Client: The target is a pyridoxamine 5'-phosphate oxidase N-terminal domain-containing protein from Schleiferilactobacillus.

Target sequence: MSKEEIDLNQESGGQAPVDTIGQAEQLLKEATVMQFSTIDKRGFPNIVALTPLKLERSLKQVLFYTDRDTTTVHNIVESSKVSIYCFNERHHCSVGLQGYAGLVSRSEIQKSYVNDLTKYQKSLNYKHPVFLRFTTIFVKVRYQDNVTFQKLLN

Starting minibinder: SEEEKAALRARIAELAAQVEEKYEGEDDEEVVSILIAALVAESDPDTEVADLKETIAQLESLLQ

Consultant: Every structure here, and every verdict on whether binding rises, falls or holds, is computed rather than measured.

Client: What happens on the binder with serine 33 to glutamate, leucine 35 to valine and aspartate 46 to asparagine?

Consultant: That candidate scores below the starting design and has no reliable pose. Ser33 originally hydrogen-bonds to the backbone of target Pro129, where glutamate may be too long. Asn46 also lacks the charge that pairs Asp46 with target Lys119. Leu35 only grazes target Arg106.

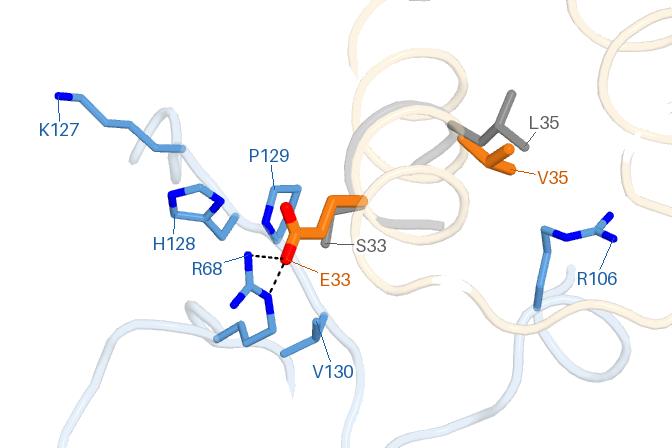
Serine 33 to glutamate and leucine 35 to valine near target Arg106, His128 and Pro129, with old side chains gray, new ones orange and target residues blue. The close-ups each come from a single predicted structure, whose polar contacts are dashed; the description keeps to bonds found in a majority of the models.

Client: And glutamate 20 to tryptophan, glutamate 29 to methionine and serine 33 to aspartate?

Consultant: The calculation strongly disfavors them, leaving the placement uncertain. Tryptophan cannot keep Glu20's salt bridge to target Arg106, and Asp33 may put charge in a snug spot by target Pro129. Methionine's effect beside target Arg68 cannot be separated out.

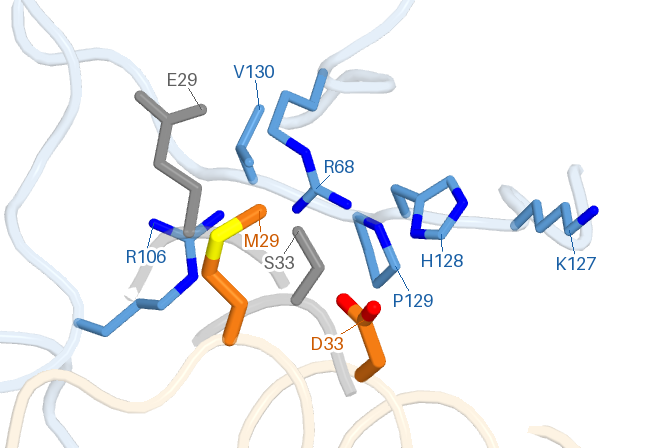
Serine 33 to aspartate and glutamate 29 to methionine, with target Arg68, His128 and Pro129.

Client: What about glutamate 24 to alanine alone?

Consultant: It scores level with the starting design. Either side chain in this loop only brushes target Arg106. Binder Glu20 loses its backbone hydrogen bond to that arginine, apparently at little cost.

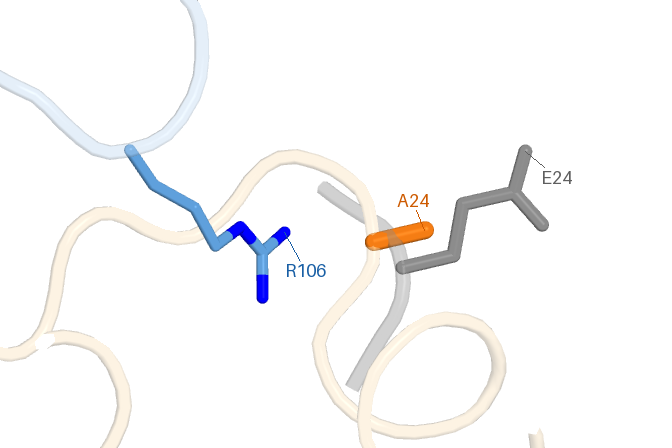
Glutamate 24 to alanine beside target Arg106.

Client: Tyrosine 23 to phenylalanine, aspartate 44 to glutamate and aspartate 46 to glutamine?

Consultant: These are predicted to destabilize the complex, and no dependable pose emerges. Both aspartates pair with target Lys119, so lengthening one and neutralizing the other may spoil that arrangement. Tyr23 bonds to target Arg106 through its backbone, which phenylalanine could in principle still do.

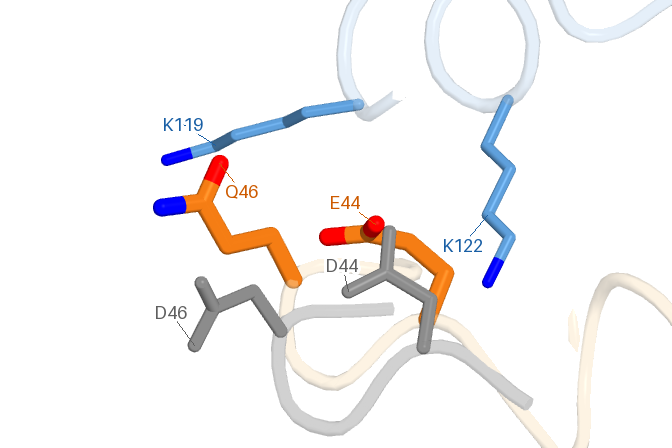
Aspartate 44 to glutamate and aspartate 46 to glutamine, with target Lys119 and Lys122.

Client: How does valine 40 to tryptophan fare?

Consultant: It scores below the starting design. Val40, on the binder's second helix, nestles against target Val114 and Lys122. The variant cannot be placed confidently, but the bulky indole probably does not fit.

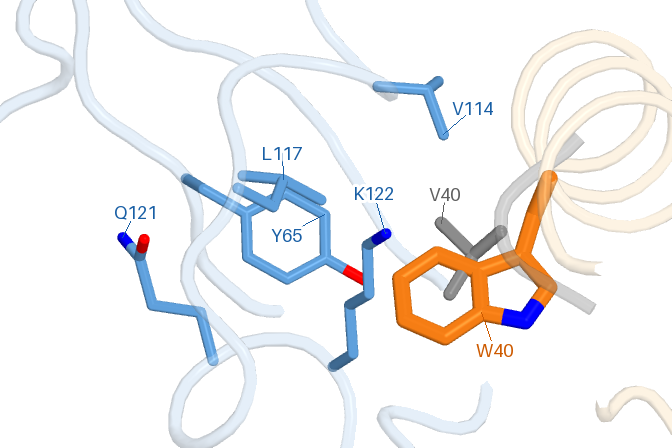
Valine 40 to tryptophan among target Tyr65, Val114 and Lys122.

Client: Suppose we combine aspartate 27 to glutamine, glutamate 29 to leucine and isoleucine 36 to tryptophan?

Consultant: The candidate falls far below the starting design, with no trustworthy pose. Ile36 sits in a hydrophobic patch of target Ile109, Pro129, Val130 and Phe131. Crowding there is a plausible cause, though the other swaps, near target Arg106 and Arg68, could contribute.

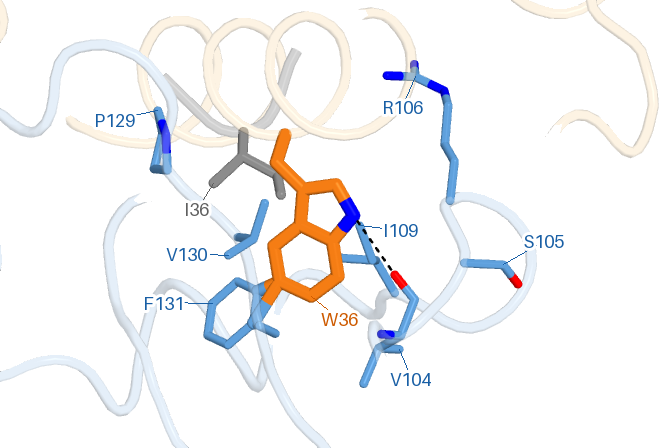
Isoleucine 36 to tryptophan against target Ile109, Pro129, Val130 and Phe131.

Client: Isoleucine 36 to leucine, alanine 37 to methionine and aspartate 51 to glycine?

Consultant: The calculation disfavors this set and cannot settle its position. Leucine changes the shape offered to that patch, while methionine adds bulk where Ala37 meets target Pro129. Glycine removes the side chain that hydrogen-bonds to target Asn125 and may loosen the third helix.

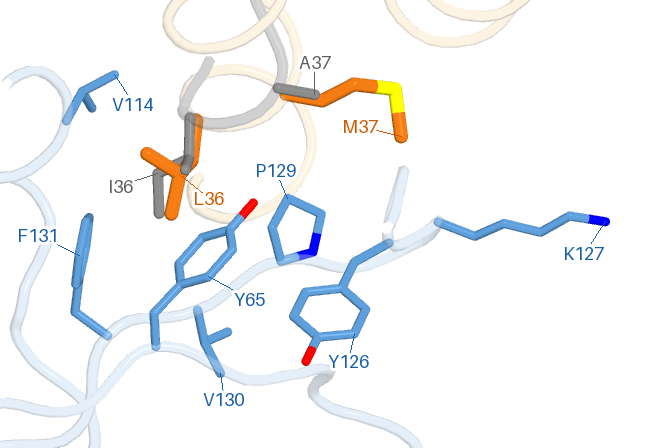
Isoleucine 36 to leucine and alanine 37 to methionine, with target Pro129, Val130 and Phe131.

Client: What about tyrosine 23 to glutamate, leucine 35 to serine and leucine 39 to asparagine?

Consultant: They are predicted to destabilize the complex severely, and the pose is unreliable. Leu39 rests against target Lys111 and Val114, nonpolar packing that asparagine is poorly suited to replace. Losing the other two large side chains might also weaken the binder's fold.

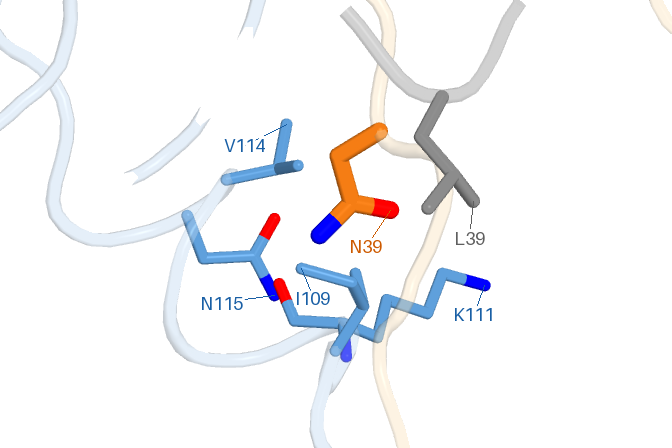
Leucine 39 to asparagine near target Lys111 and Val114, with the variant laid onto the earlier pose.

Client: Glutamate 29 to aspartate, glutamate 30 to tyrosine and alanine 37 to glutamate?

Consultant: This candidate ends up below the starting design, without a clear binding mode. Glu29 lies against target Arg68, which Glu30 hardly reaches. Shortening the former may reduce packing, and Glu37 could force a charge against target Pro129.

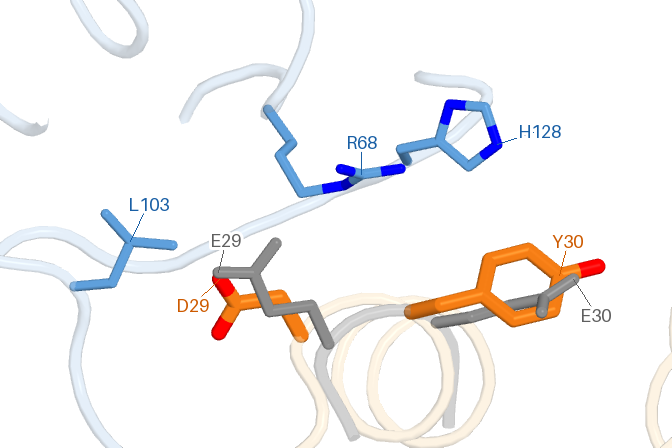
Glutamate 29 to aspartate and glutamate 30 to tyrosine near target Arg68, Leu103 and His128.

Client: And glutamate 29 to leucine by itself?

Consultant: It scores above the starting design and becomes the current lead. The backbone hydrogen bond to target Arg68 disappears, but leucine still packs against that residue and now reaches target Leu103. The added hydrophobic contact likely explains the gain, which suggests its partner swaps caused the earlier drop.

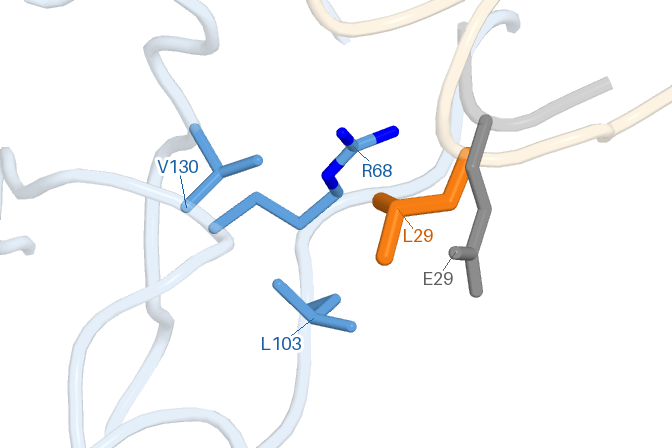
Glutamate 29 to leucine with target Arg68, Leu103 and Val130.

Client: On that lead, what about glutamate 20 to glutamine, aspartate 27 to phenylalanine and aspartate 46 to glutamate?

Consultant: The calculation heavily disfavors them and finds no convincing pose. In the current lead, Asp27 touches target Ser105 and hydrogen-bonds to the backbone of target Arg106, a bond phenylalanine's ring cannot make. The other swaps may disturb salt bridges to target Arg106 and Lys119.

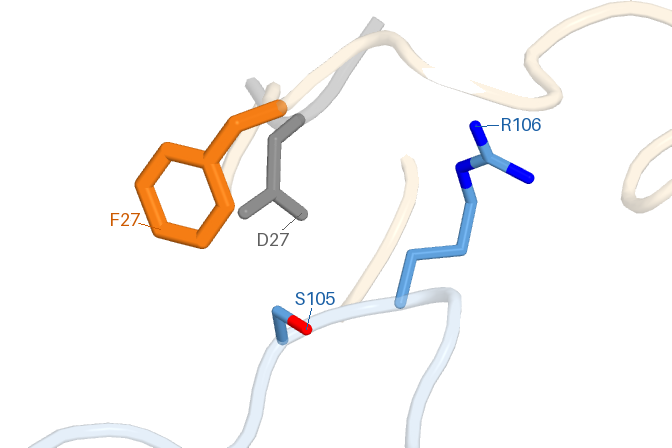
Aspartate 27 to phenylalanine beside target Ser105 and Arg106.

Client: Alanine 37 to serine, serine 43 to aspartate and aspartate 44 to asparagine?

Consultant: Together they score below the current lead. Asp43 trades a hydrogen bond to target Lys122 for a salt bridge and touches target Val114, while Asn44 keeps the packing on that lysine. However, Ser37 only skims target Pro129, and binder Gln58 loses its bond to the backbone of target Lys127. Those losses may outweigh the new charge pair.

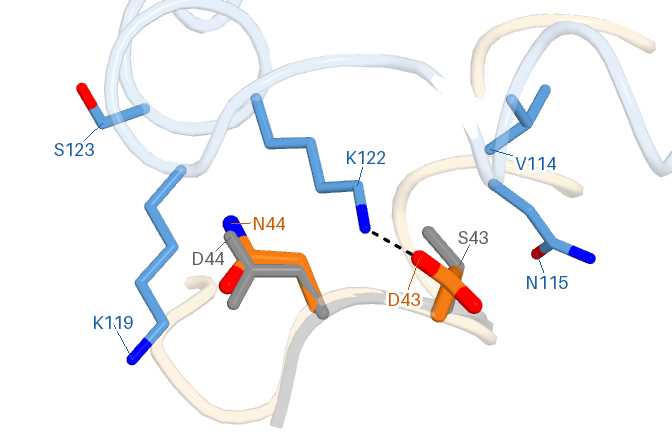
Serine 43 to aspartate and aspartate 44 to asparagine near target Val114, Lys119 and Lys122.

Client: Glutamate 24 to lysine, glutamate 26 to methionine and lysine 53 to glutamate?

Consultant: This combination is predicted to stabilize the complex and becomes the current lead. The old glutamates scarcely meet target Arg106, no new side chain makes a lasting target contact, and binder Glu20 loses its backbone bond to that arginine. The contacts do not explain the gain.

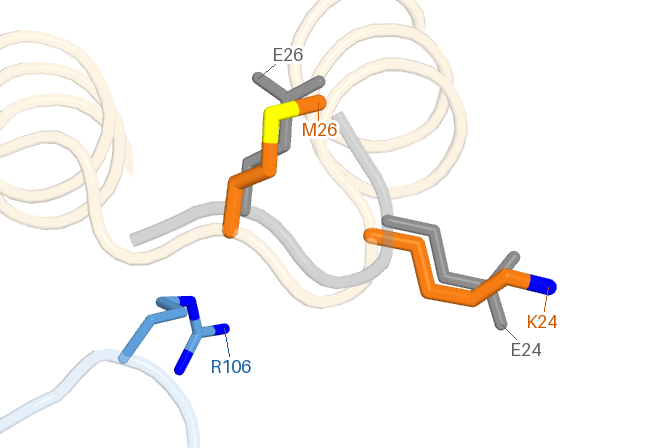
Glutamate 26 to methionine and glutamate 24 to lysine near target Arg106.

Client: What does aspartate 51 to asparagine do alone?

Consultant: It scores far below the current lead. Asp51 lightly touches target Asn125, but the variant adopts a different pose, with Asn51 just grazing target Arg106. Why so small a swap shifts the binder is unclear.

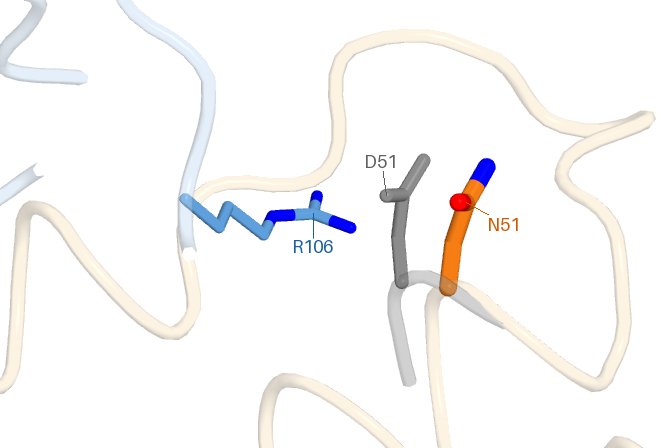
Aspartate 51 to asparagine with target Arg106, the old binder laid onto the new pose.

Client: And leucine 35 to glutamate, glutamate 42 to leucine and aspartate 51 to asparagine together?

Consultant: The calculation favors this candidate, making it the current lead. Glu35 keeps leucine's packing on target Arg106 and adds a salt bridge, and binder Val31 now packs there too. Asn51 lies against target Asn125 and hydrogen-bonds to it, while position 42 stays out of steady contact. Since Asn51 alone scores poorly, its value seems to depend on its partners, perhaps because Glu35 anchors the pose.

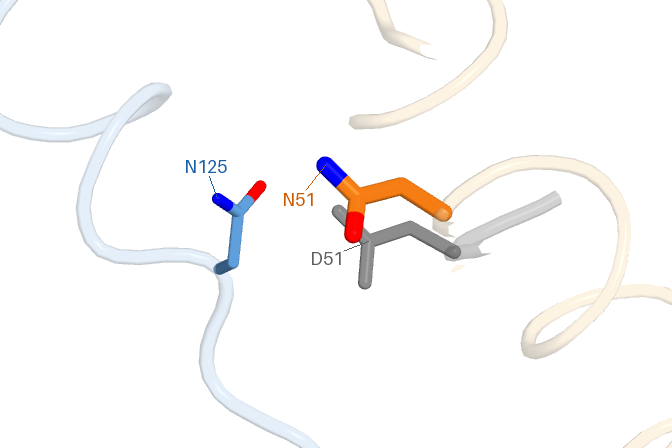
Aspartate 51 to asparagine beside target Asn125.

Client: Isoleucine 34 to threonine, aspartate 46 to glutamate and threonine 55 to valine?

Consultant: These drop far below the current lead, with the pose unresolved. Ile34 has only marginal contact with target His128, and Thr55 has no steady partner on the target. Glu46 may be too long to preserve the salt bridge to target Lys119, though changes within the binder could also matter.

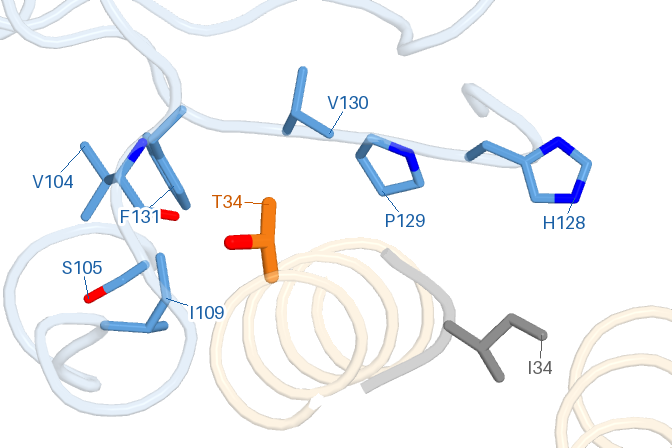
Isoleucine 34 to threonine near target His128 and Pro129, with the variant laid onto the earlier pose.

Client: Tyrosine 23 to histidine, aspartate 27 to tyrosine and glutamate 30 to glutamine?

Consultant: A large destabilization is predicted. His23 keeps the backbone bond to target Arg106, and position 30 still only brushes target Arg68. Tyr27, however, loses aspartate's hold on target Ser105 and Arg106, and binder Val31 slips off that arginine. Although binder Ser33 gains packing on target Pro129, the looser grip around the arginine probably dominates.

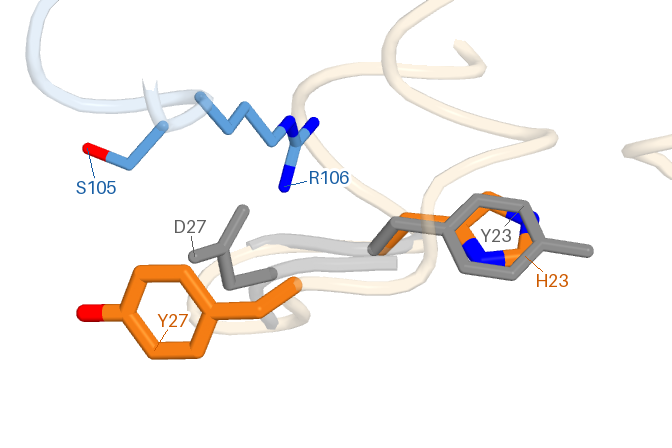
Aspartate 27 to tyrosine and tyrosine 23 to histidine, with target Ser105 and Arg106.

Client: Which design comes out best overall?

Consultant: The one carrying Lys24, Met26, Leu29, Glu35, Leu42, Asn51 and Glu53. It scores far above the start and has a confidently predicted interface.

Its sequence: SEEEKAALRARIAELAAQVEEKYKGMDDLEVVSIEIAALVALSDPDTEVANLEETIAQLESLLQ

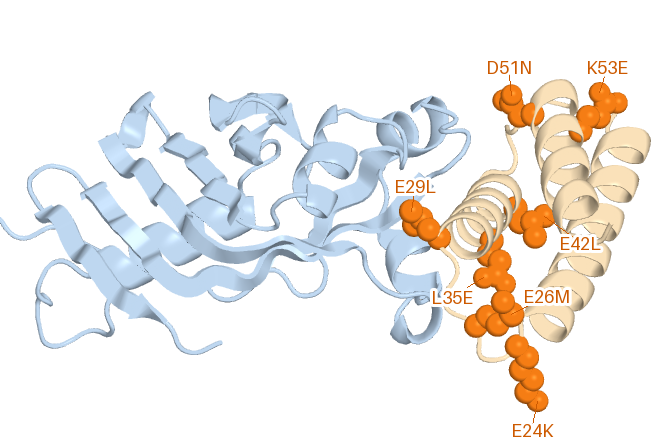
The whole final complex, with the target pale blue, the binder pale orange and side chains that differ from the start as orange spheres.

Client: So what does this target want from a binder?

Consultant: The predictions favor a closely fitted, nonpolar face on the second helix. Leu29 meets target Arg68 and Leu103, Ile36 fills the patch around target Phe131, and Ala37 sits against target Pro129. Leu39 and Val40 cover target Val114.

Around that face, they favor well-placed polar groups. Target Arg106 takes a salt bridge from binder Glu35, a hydrogen bond to its backbone from Asp27, and packing from Val31 and Val32. Binder Ser43 bonds to target Lys122, Asp46 to target Lys119, and Glu54 and Gln58 to target Lys127. Binder Asn51 suits target Asn125, but is favored only alongside Glu35 and Leu42.

Avoid tryptophan at binder position 40. On weaker evidence from combined swaps, also avoid extra bulk at 36 and 37, acids at 33, polar side chains at 37 and 39, aromatics at 27 and replacements for Asp46.